Engineer: The target is the UPF0250 protein ENI98_02505 from a Gammaproteobacteria bacterium: MSTENTLFEFPCEFPLKVMGRHAGEFENHVRQIVARHVDEAEILESKSRPSNNGNFLSVTVIIQAQSKQQLDRIYLDLNASNAVLMTL

The starting nanobody, numbered sequentially along its chain, is: QVQLVESGGGSVQAGGSLRLSCAASGSTFSSLDMGWYRQAPGKQRELVAAINFKGKSDYADFVKGRFTISRDNAKNTVYLQMNSLKPEDTAVYYCKANYGGGAYYYEDNEYWGQGTQVTVSS

This is the structural model for those sequences.
Amino acid sequence: MSTENTLFEFPCEFPLKVMGRHAGEFENHVRQIVARHVDEAEILESKSRPSNNGNFLSVTVIIQAQSKQQLDRIYLDLNASNAVLMTL
Amino acid sequence: QVQLVESGGGSVQAGGSLRLSCAASGSTFSSLDMGWYRQAPGKQRELVAAINFKGKSDYADFVKGRFTISRDNAKNTVYLQMNSLKPEDTAVYYCKANYGGGAYYYEDNEYWGQGTQVTVSS
């Protein structure tokens, strides 16, 4: 039974975008959170871009998302992290 | 649709203070991540300060200790208190909003105000 409340039909490629302070471990921290909920084969790409001054890092993790419930669990953990400033 | 209107810009002497306001409409403000960006002539727009929907804030190093971001959810407004202003703070300041905390439901999740000029003379 599919959910009618999402903007996406699953499975789909979904870009999880977050921003936080550019500390050496921030990108790895984001990937570890995502990996709690996404099998390694379904993490399709991981990339990051520092801000102009280098103080902040935007991290994009592209996944093969399987359901709204999976995305909800990922965002719950991202939002609970003290290192994550924004979800985009 | 979110609409953002900045105010509070102007001209001050170095060492002075300004308070910028960004009023948001057309959305549930308590769900928004908010940020202040600035753009000086010939430069790229850069993040100055951000405050997420849970109230956590952070600052670019070049303003830390001088600027304070805050939000008033009852007034649907985010503020930037700018103290100890320097000539290099001269820029157009833009308010930005996006839905936080699981906003993957929205295709266009980036909203900008029109900008307000801040000019700091030496």

Analyst: All structures and binding effects here are computed predictions, not experimental findings.

Engineer: The first variant pairs Asn52Trp with Lys54Thr in the binder's CDR2. The old residues hydrogen-bond to the target's backbone at Leu85 and Asn79, respectively.

Analyst: Predicted binding is far weaker, with no reliable pose. Tryptophan may be too bulky and threonine too short to keep those bonds, but either edit could be responsible.

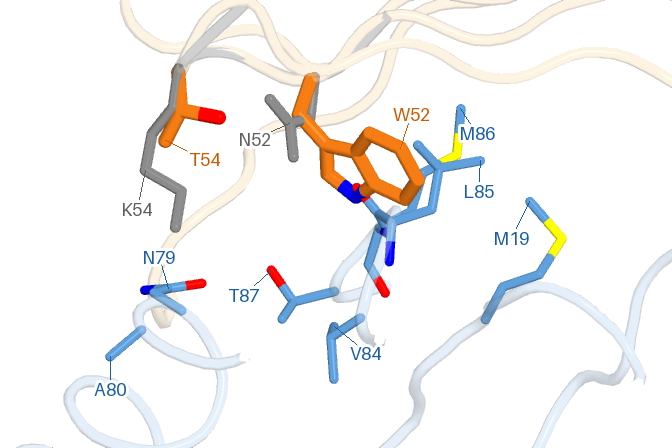
Asn52Trp and Lys54Thr overlaid on the parent's pose near target Asn79 and Leu85, with old side chains gray, new ones orange and target residues blue. These views use one predicted model apiece and draw its polar contacts as dashes; the description keeps to bonds found in a majority of the models.

Engineer: What about Tyr59Phe in CDR2, where the backbone hydrogen-bonds to the target's Arg21?

Analyst: Predicted binding is essentially unchanged. The backbone bond survives, so the hydroxyl seems dispensable.

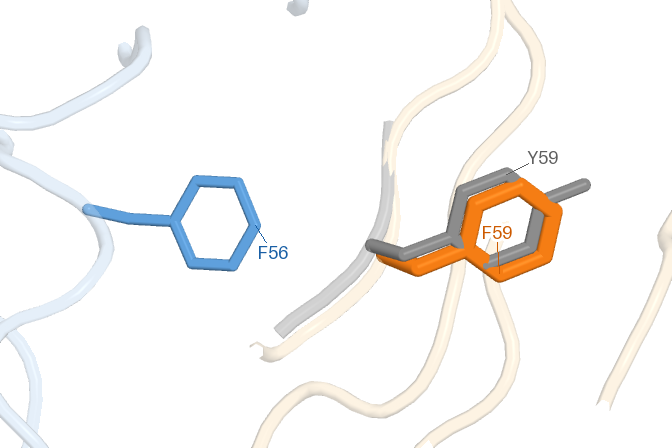
Tyr59Phe beside target Phe56.

Engineer: Next door, Asp58 forms a salt bridge with the target's Arg21 and rests against its Phe56 and Leu85. How does Asp58Thr fare?

Analyst: Much weaker binding is predicted, and the placement is uncertain. Neutral threonine cannot supply the charge that pairs with arginine, a likely cause.

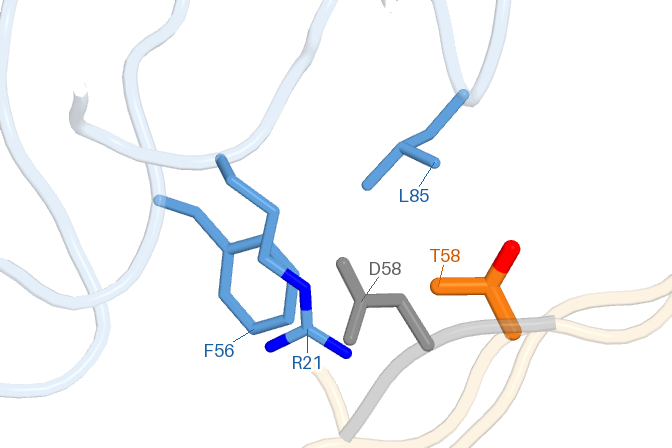
Asp58Thr with target Arg21, Phe56 and Leu85.

Engineer: And Asp58Ser, at the same salt bridge?

Analyst: Again predicted binding is far weaker, without a dependable pose. Serine is unbranched, so threonine's branching alone seems not to explain the loss.

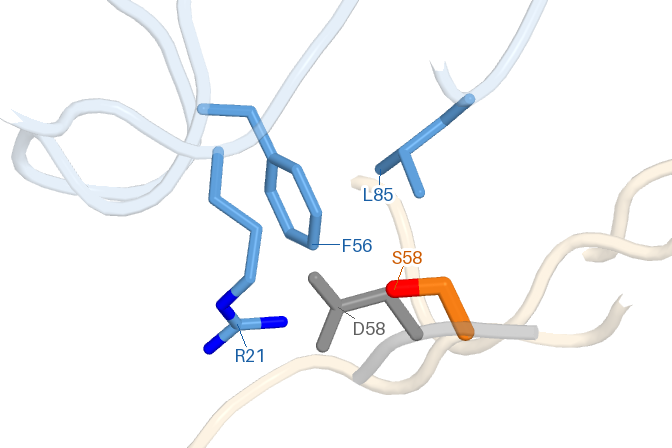
Asp58Ser with target Arg21, Phe56 and Leu85.

Engineer: In CDR1, Asp33 lies against the target's Met86, while Met34 only grazes it. What do Asp33Leu and Met34Tyr do together?

Analyst: They make predicted binding much weaker, and no trustworthy complex emerges. Position 34 usually points into a nanobody's core, where tyrosine may fit poorly, but the effects cannot be separated.

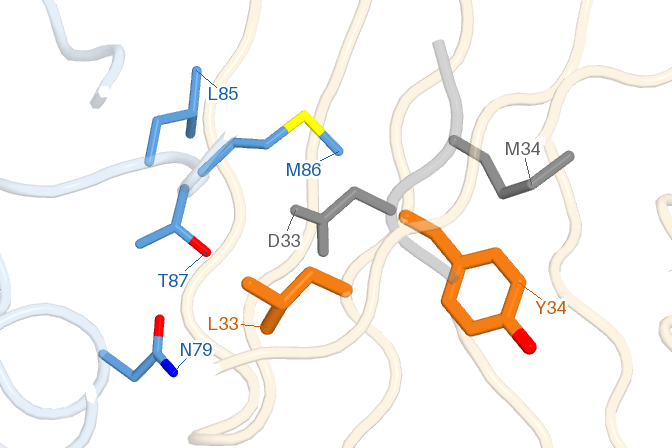
Asp33Leu and Met34Tyr near target Leu85, Met86 and Thr87.

Engineer: What does Tyr59Pro do, given that backbone bond to the target's Arg21?

Analyst: Predicted binding becomes far weaker. The bond persists, and the binder's Lys64 even leaves the like-charged Arg21, so the contacts don't explain it. Since phenylalanine is tolerated, proline may distort the strand or remove a ring that supports the fold.

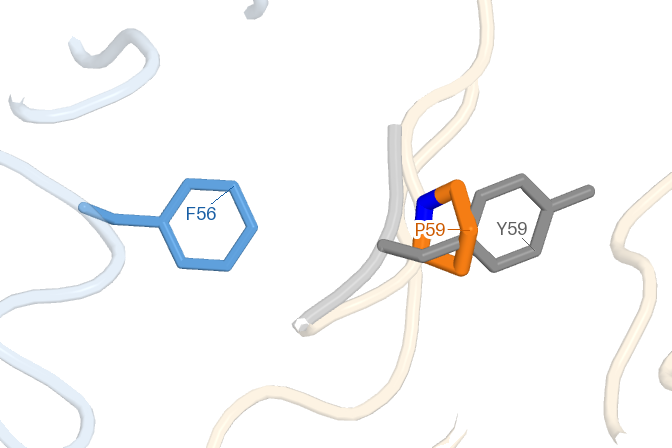
Tyr59Pro beside target Phe56.

Engineer: In CDR3, Gly100 just brushes the target's Thr87. What about Gly100Ala?

Analyst: Stronger binding is predicted, and this variant becomes the parent. Alanine lightly touches the target's Asn79 as well as Thr87. With so little added contact, the benefit may come from a less flexible loop.

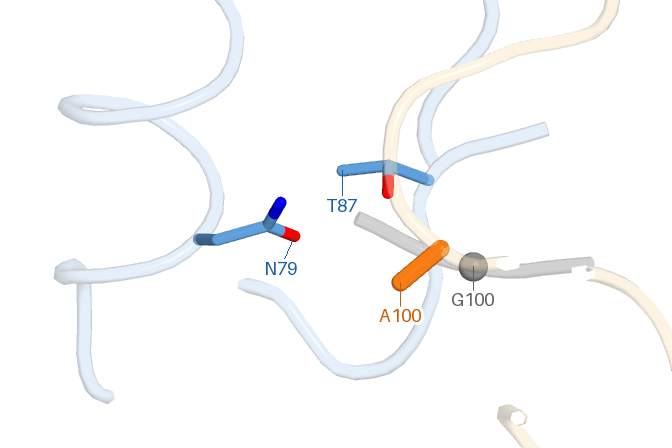
Gly100Ala with target Asn79 and Thr87.

Engineer: Asn98, also in CDR3, hydrogen-bonds to the backbone of the target's Thr87. How about Asn98His?

Analyst: Predicted binding holds level, so asparagine stays. Histidine keeps the bond and leans on the target's Met86 and Leu88, extra packing that brings no evident gain.

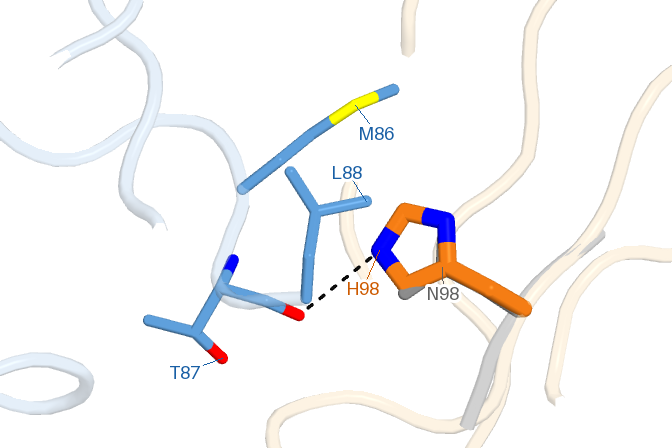
Asn98His with target Met86, Thr87 and Leu88.

Engineer: Now take Lys54Asn with Gly102Pro. Lys54 bonds to the target's Asn79 backbone, and CDR3's Gly102 skims its Tyr75 and Leu88.

Analyst: The pair gives weaker predicted binding. Proline settles against Tyr75, and the binder's Ala50 reaches the target's Met86, but Asn54 loses the backbone bond. That loss may outweigh the packing, though neither edit is tested alone.

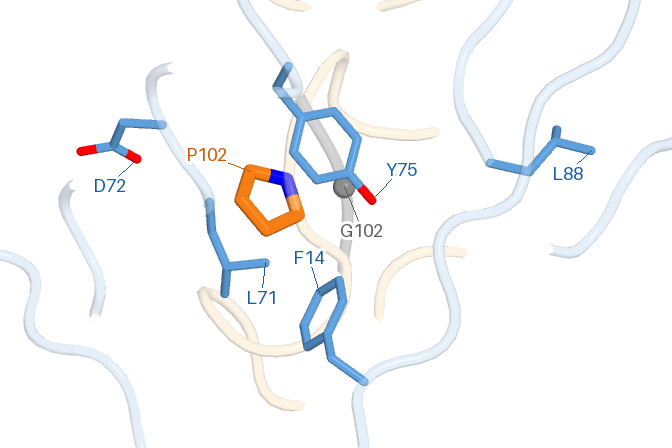
Gly102Pro with target Phe14, Leu71, Tyr75 and Leu88.

Engineer: In this parent, Asp33 touches the target's Met86 and hydrogen-bonds to its Thr87 backbone. What happens with Asp33Asn?

Analyst: Predicted binding is stronger, making this the new parent. Both contacts remain, and the binder's Asn52 now meets Met86 too. A neutral amide probably costs less to bury beside methionine than a charge does, and it can donate a hydrogen bond.

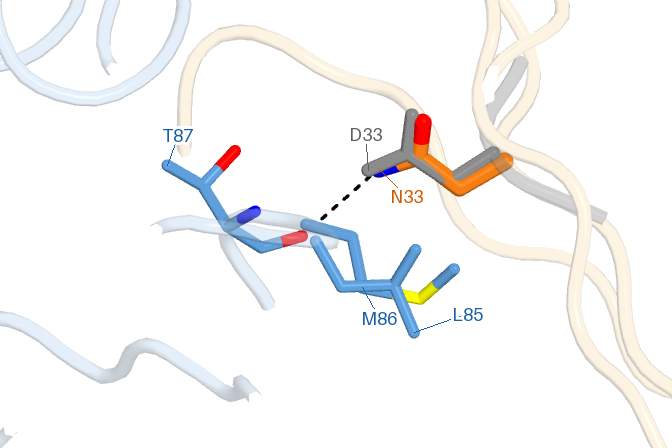
Asp33Asn with target Leu85, Met86 and Thr87.

Engineer: CDR3's Tyr105 hydrogen-bonds to Lys68 and Asp72 on a target helix and lies along that lysine. And Tyr105Gln?

Analyst: There is no clear change in predicted binding, and the parent stands. Glutamine keeps only a faint contact with Asp72, suggesting those bonds contribute little.

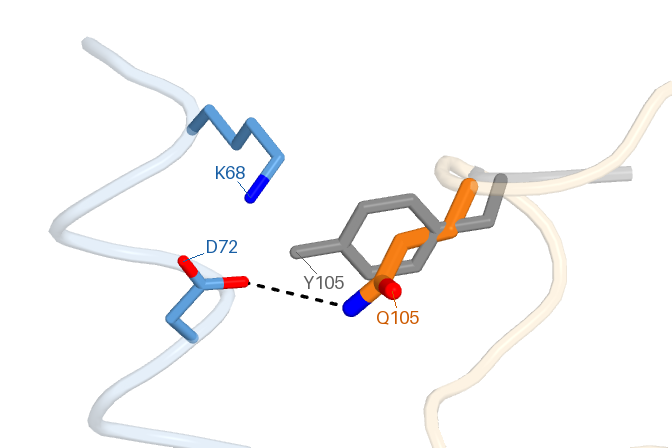
Tyr105Gln with target Lys68 and Asp72.

Engineer: What about Asp58Tyr, replacing the residue that meets the target's Arg21, Phe56 and Leu85?

Analyst: Binding is predicted to be far weaker. Tyrosine retains only the Leu85 contact, and the binder's Lys56 loses its bond to the target's Asn82 backbone. A ring apparently cannot substitute for the salt bridge.

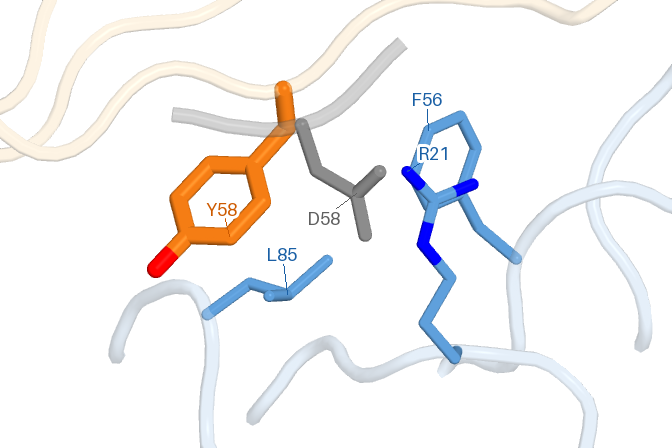
Asp58Tyr with target Arg21, Phe56 and Leu85.

Engineer: And Asp58Asn, a similar shape at that same site?

Analyst: It gives weaker predicted binding, though less drastically. Asparagine still touches Leu85, but the salt bridge and Phe56 contact go, as does the bond from the binder's Asn52 to Leu85. Together, these substitutions suggest that both charge and shape matter.

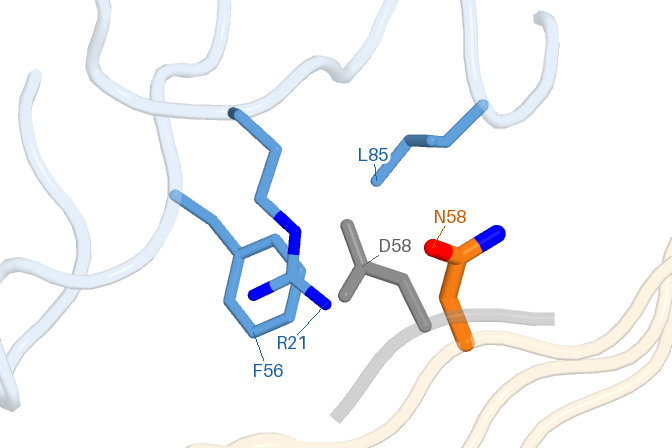
Asp58Asn with target Arg21, Phe56 and Leu85.

Engineer: Another variant combines Lys54Glu and Ala100Ser. The lysine bonds to the target's Asn79 backbone, and the alanine sits lightly against Asn79 and Thr87.

Analyst: Predicted binding comes out weaker. Serine gains a hydrogen bond to Thr87, but glutamate hardly reaches Asn79. A carboxylate cannot donate to a backbone carbonyl as lysine can, a plausible cause, although other contacts shift and the edits are not separated.

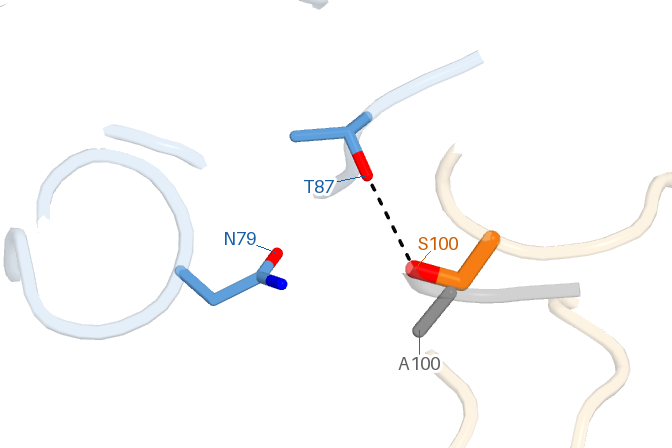
Ala100Ser with target Asn79 and Thr87.

Engineer: Lys56 in CDR2 hydrogen-bonds to the backbone of the target's Asn82. What does Lys56Leu do?

Analyst: Predicted binding turns much weaker. Leucine rests against Asn82 but cannot make that bond, and the binder's Asn52 and Phe62 lose packing against the target's Met86 and Asn53, respectively. The long donor probably helps seat CDR2.

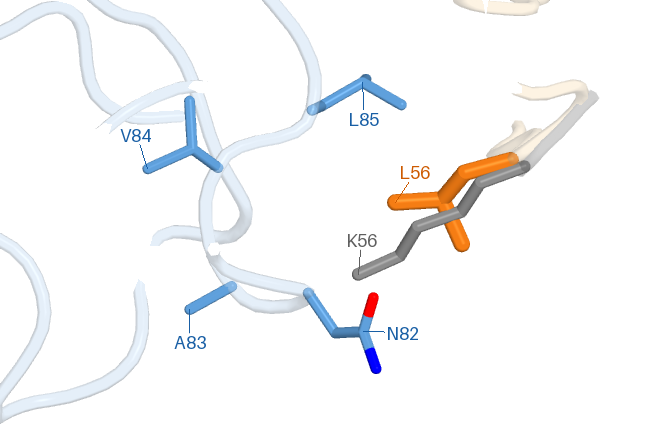
Lys56Leu with target Asn82, Ala83, Val84 and Leu85.

Engineer: And Lys54Leu with Lys56Asn, replacing the lysines that bond to the target's backbone at Asn79 and Asn82?

Analyst: Weaker binding is predicted. Both bonds disappear, leaving Leu54 just grazing the target's Asn79 and Asn56 its Leu85. Leucine has no side-chain donor and asparagine is probably too short, though their shares of the loss are unknown.

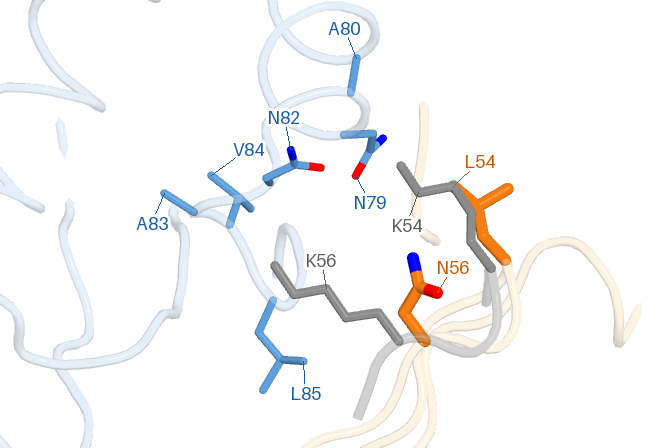
Lys54Leu and Lys56Asn with target Asn79, Asn82 and Leu85.

Engineer: Glu107 in CDR3 has no lasting contact with the target. What about Glu107Asp?

Analyst: Predicted binding stays about the same, so the edit is not kept. Aspartate makes no stable contact either. The binder's Tyr105 loses its bond to the target's Asp72, again at little apparent cost.

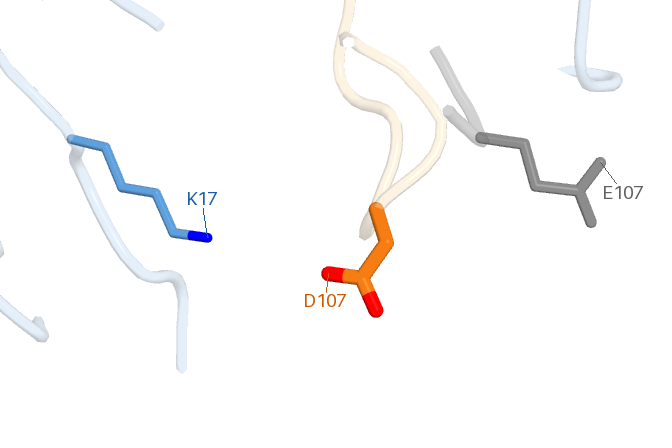
Glu107Asp near target Lys17, with the parent overlaid on the variant's pose.

Engineer: Consider Gly102Pro with Ala103Ser in CDR3. Gly102 skims the target's Tyr75, and Ala103 brushes its Phe14, Tyr75 and Leu88.

Analyst: Predicted binding is stronger, and both edits are kept. Proline nestles against the target's Phe14, Leu71 and Tyr75, while serine lightly touches its Leu7 and Phe8. The binder's Tyr104 gives up Phe14 and Tyr75 and gains a bond to the target's Lys68 backbone.

Proline plausibly fills this hydrophobic patch and stiffens the loop. It also appears in the weaker variant with Lys54Asn, however, so neither edit can take sole credit.

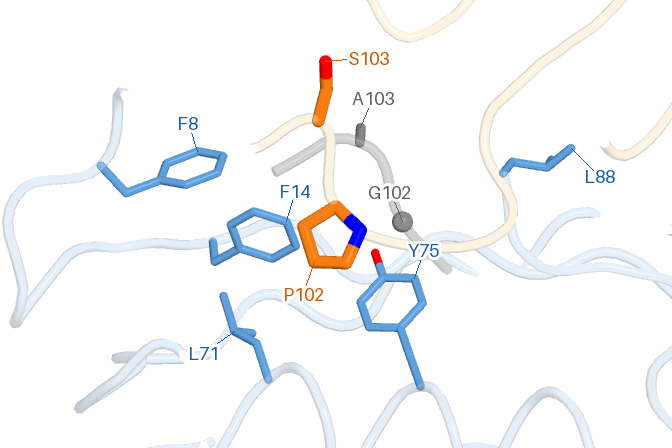
Gly102Pro and Ala103Ser with target Phe8, Phe14, Leu71 and Tyr75.

Engineer: Which design is best overall?

Analyst: That last variant, carrying Asp33Asn, Gly100Ala, Gly102Pro and Ala103Ser. Its modelled interface is confident, and its predicted binding is far stronger than the starting nanobody's.

Its sequence is: QVQLVESGGGSVQAGGSLRLSCAASGSTFSSLNMGWYRQAPGKQRELVAAINFKGKSDYADFVKGRFTISRDNAKNTVYLQMNSLKPEDTAVYYCKANYAGPSYYYEDNEYWGQGTQVTVSS

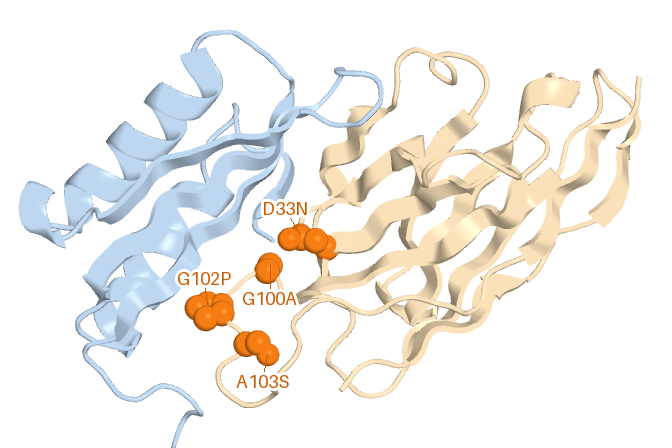
The final complex, with the target pale blue, the binder pale orange and side chains that differ from the start as orange spheres.

Engineer: So what does this target want from a binder?

Analyst: The predictions favor an acid, Asp58, facing the target's Arg21, which the framework's Asp61 also pairs with. They favor long donors, Lys54 and Lys56, reaching the target's backbone at Asn79 and Asn82, with the evidence for Lys54 coming only from paired edits. Along the target's Leu85 to Thr87 strand, they favor neutral hydrogen-bonding groups: asparagine at binder positions 33 and 52, and asparagine or histidine at 98.

In CDR3, they favor alanine over glycine at 100, and Pro102 together with Ser103 at the target's hydrophobic Phe14, Leu71 and Tyr75 patch. The binder's Tyr104 lies between the target's N-terminal loop and the helix bearing Lys68, though no variant tests it. Positions 105 and 107 appear tolerant.

The predictions argue against removing the charge at 58, putting proline in place of the aromatic ring at 59, or trading CDR2's backbone-directed hydrogen bonds for bulk or hydrophobic contact.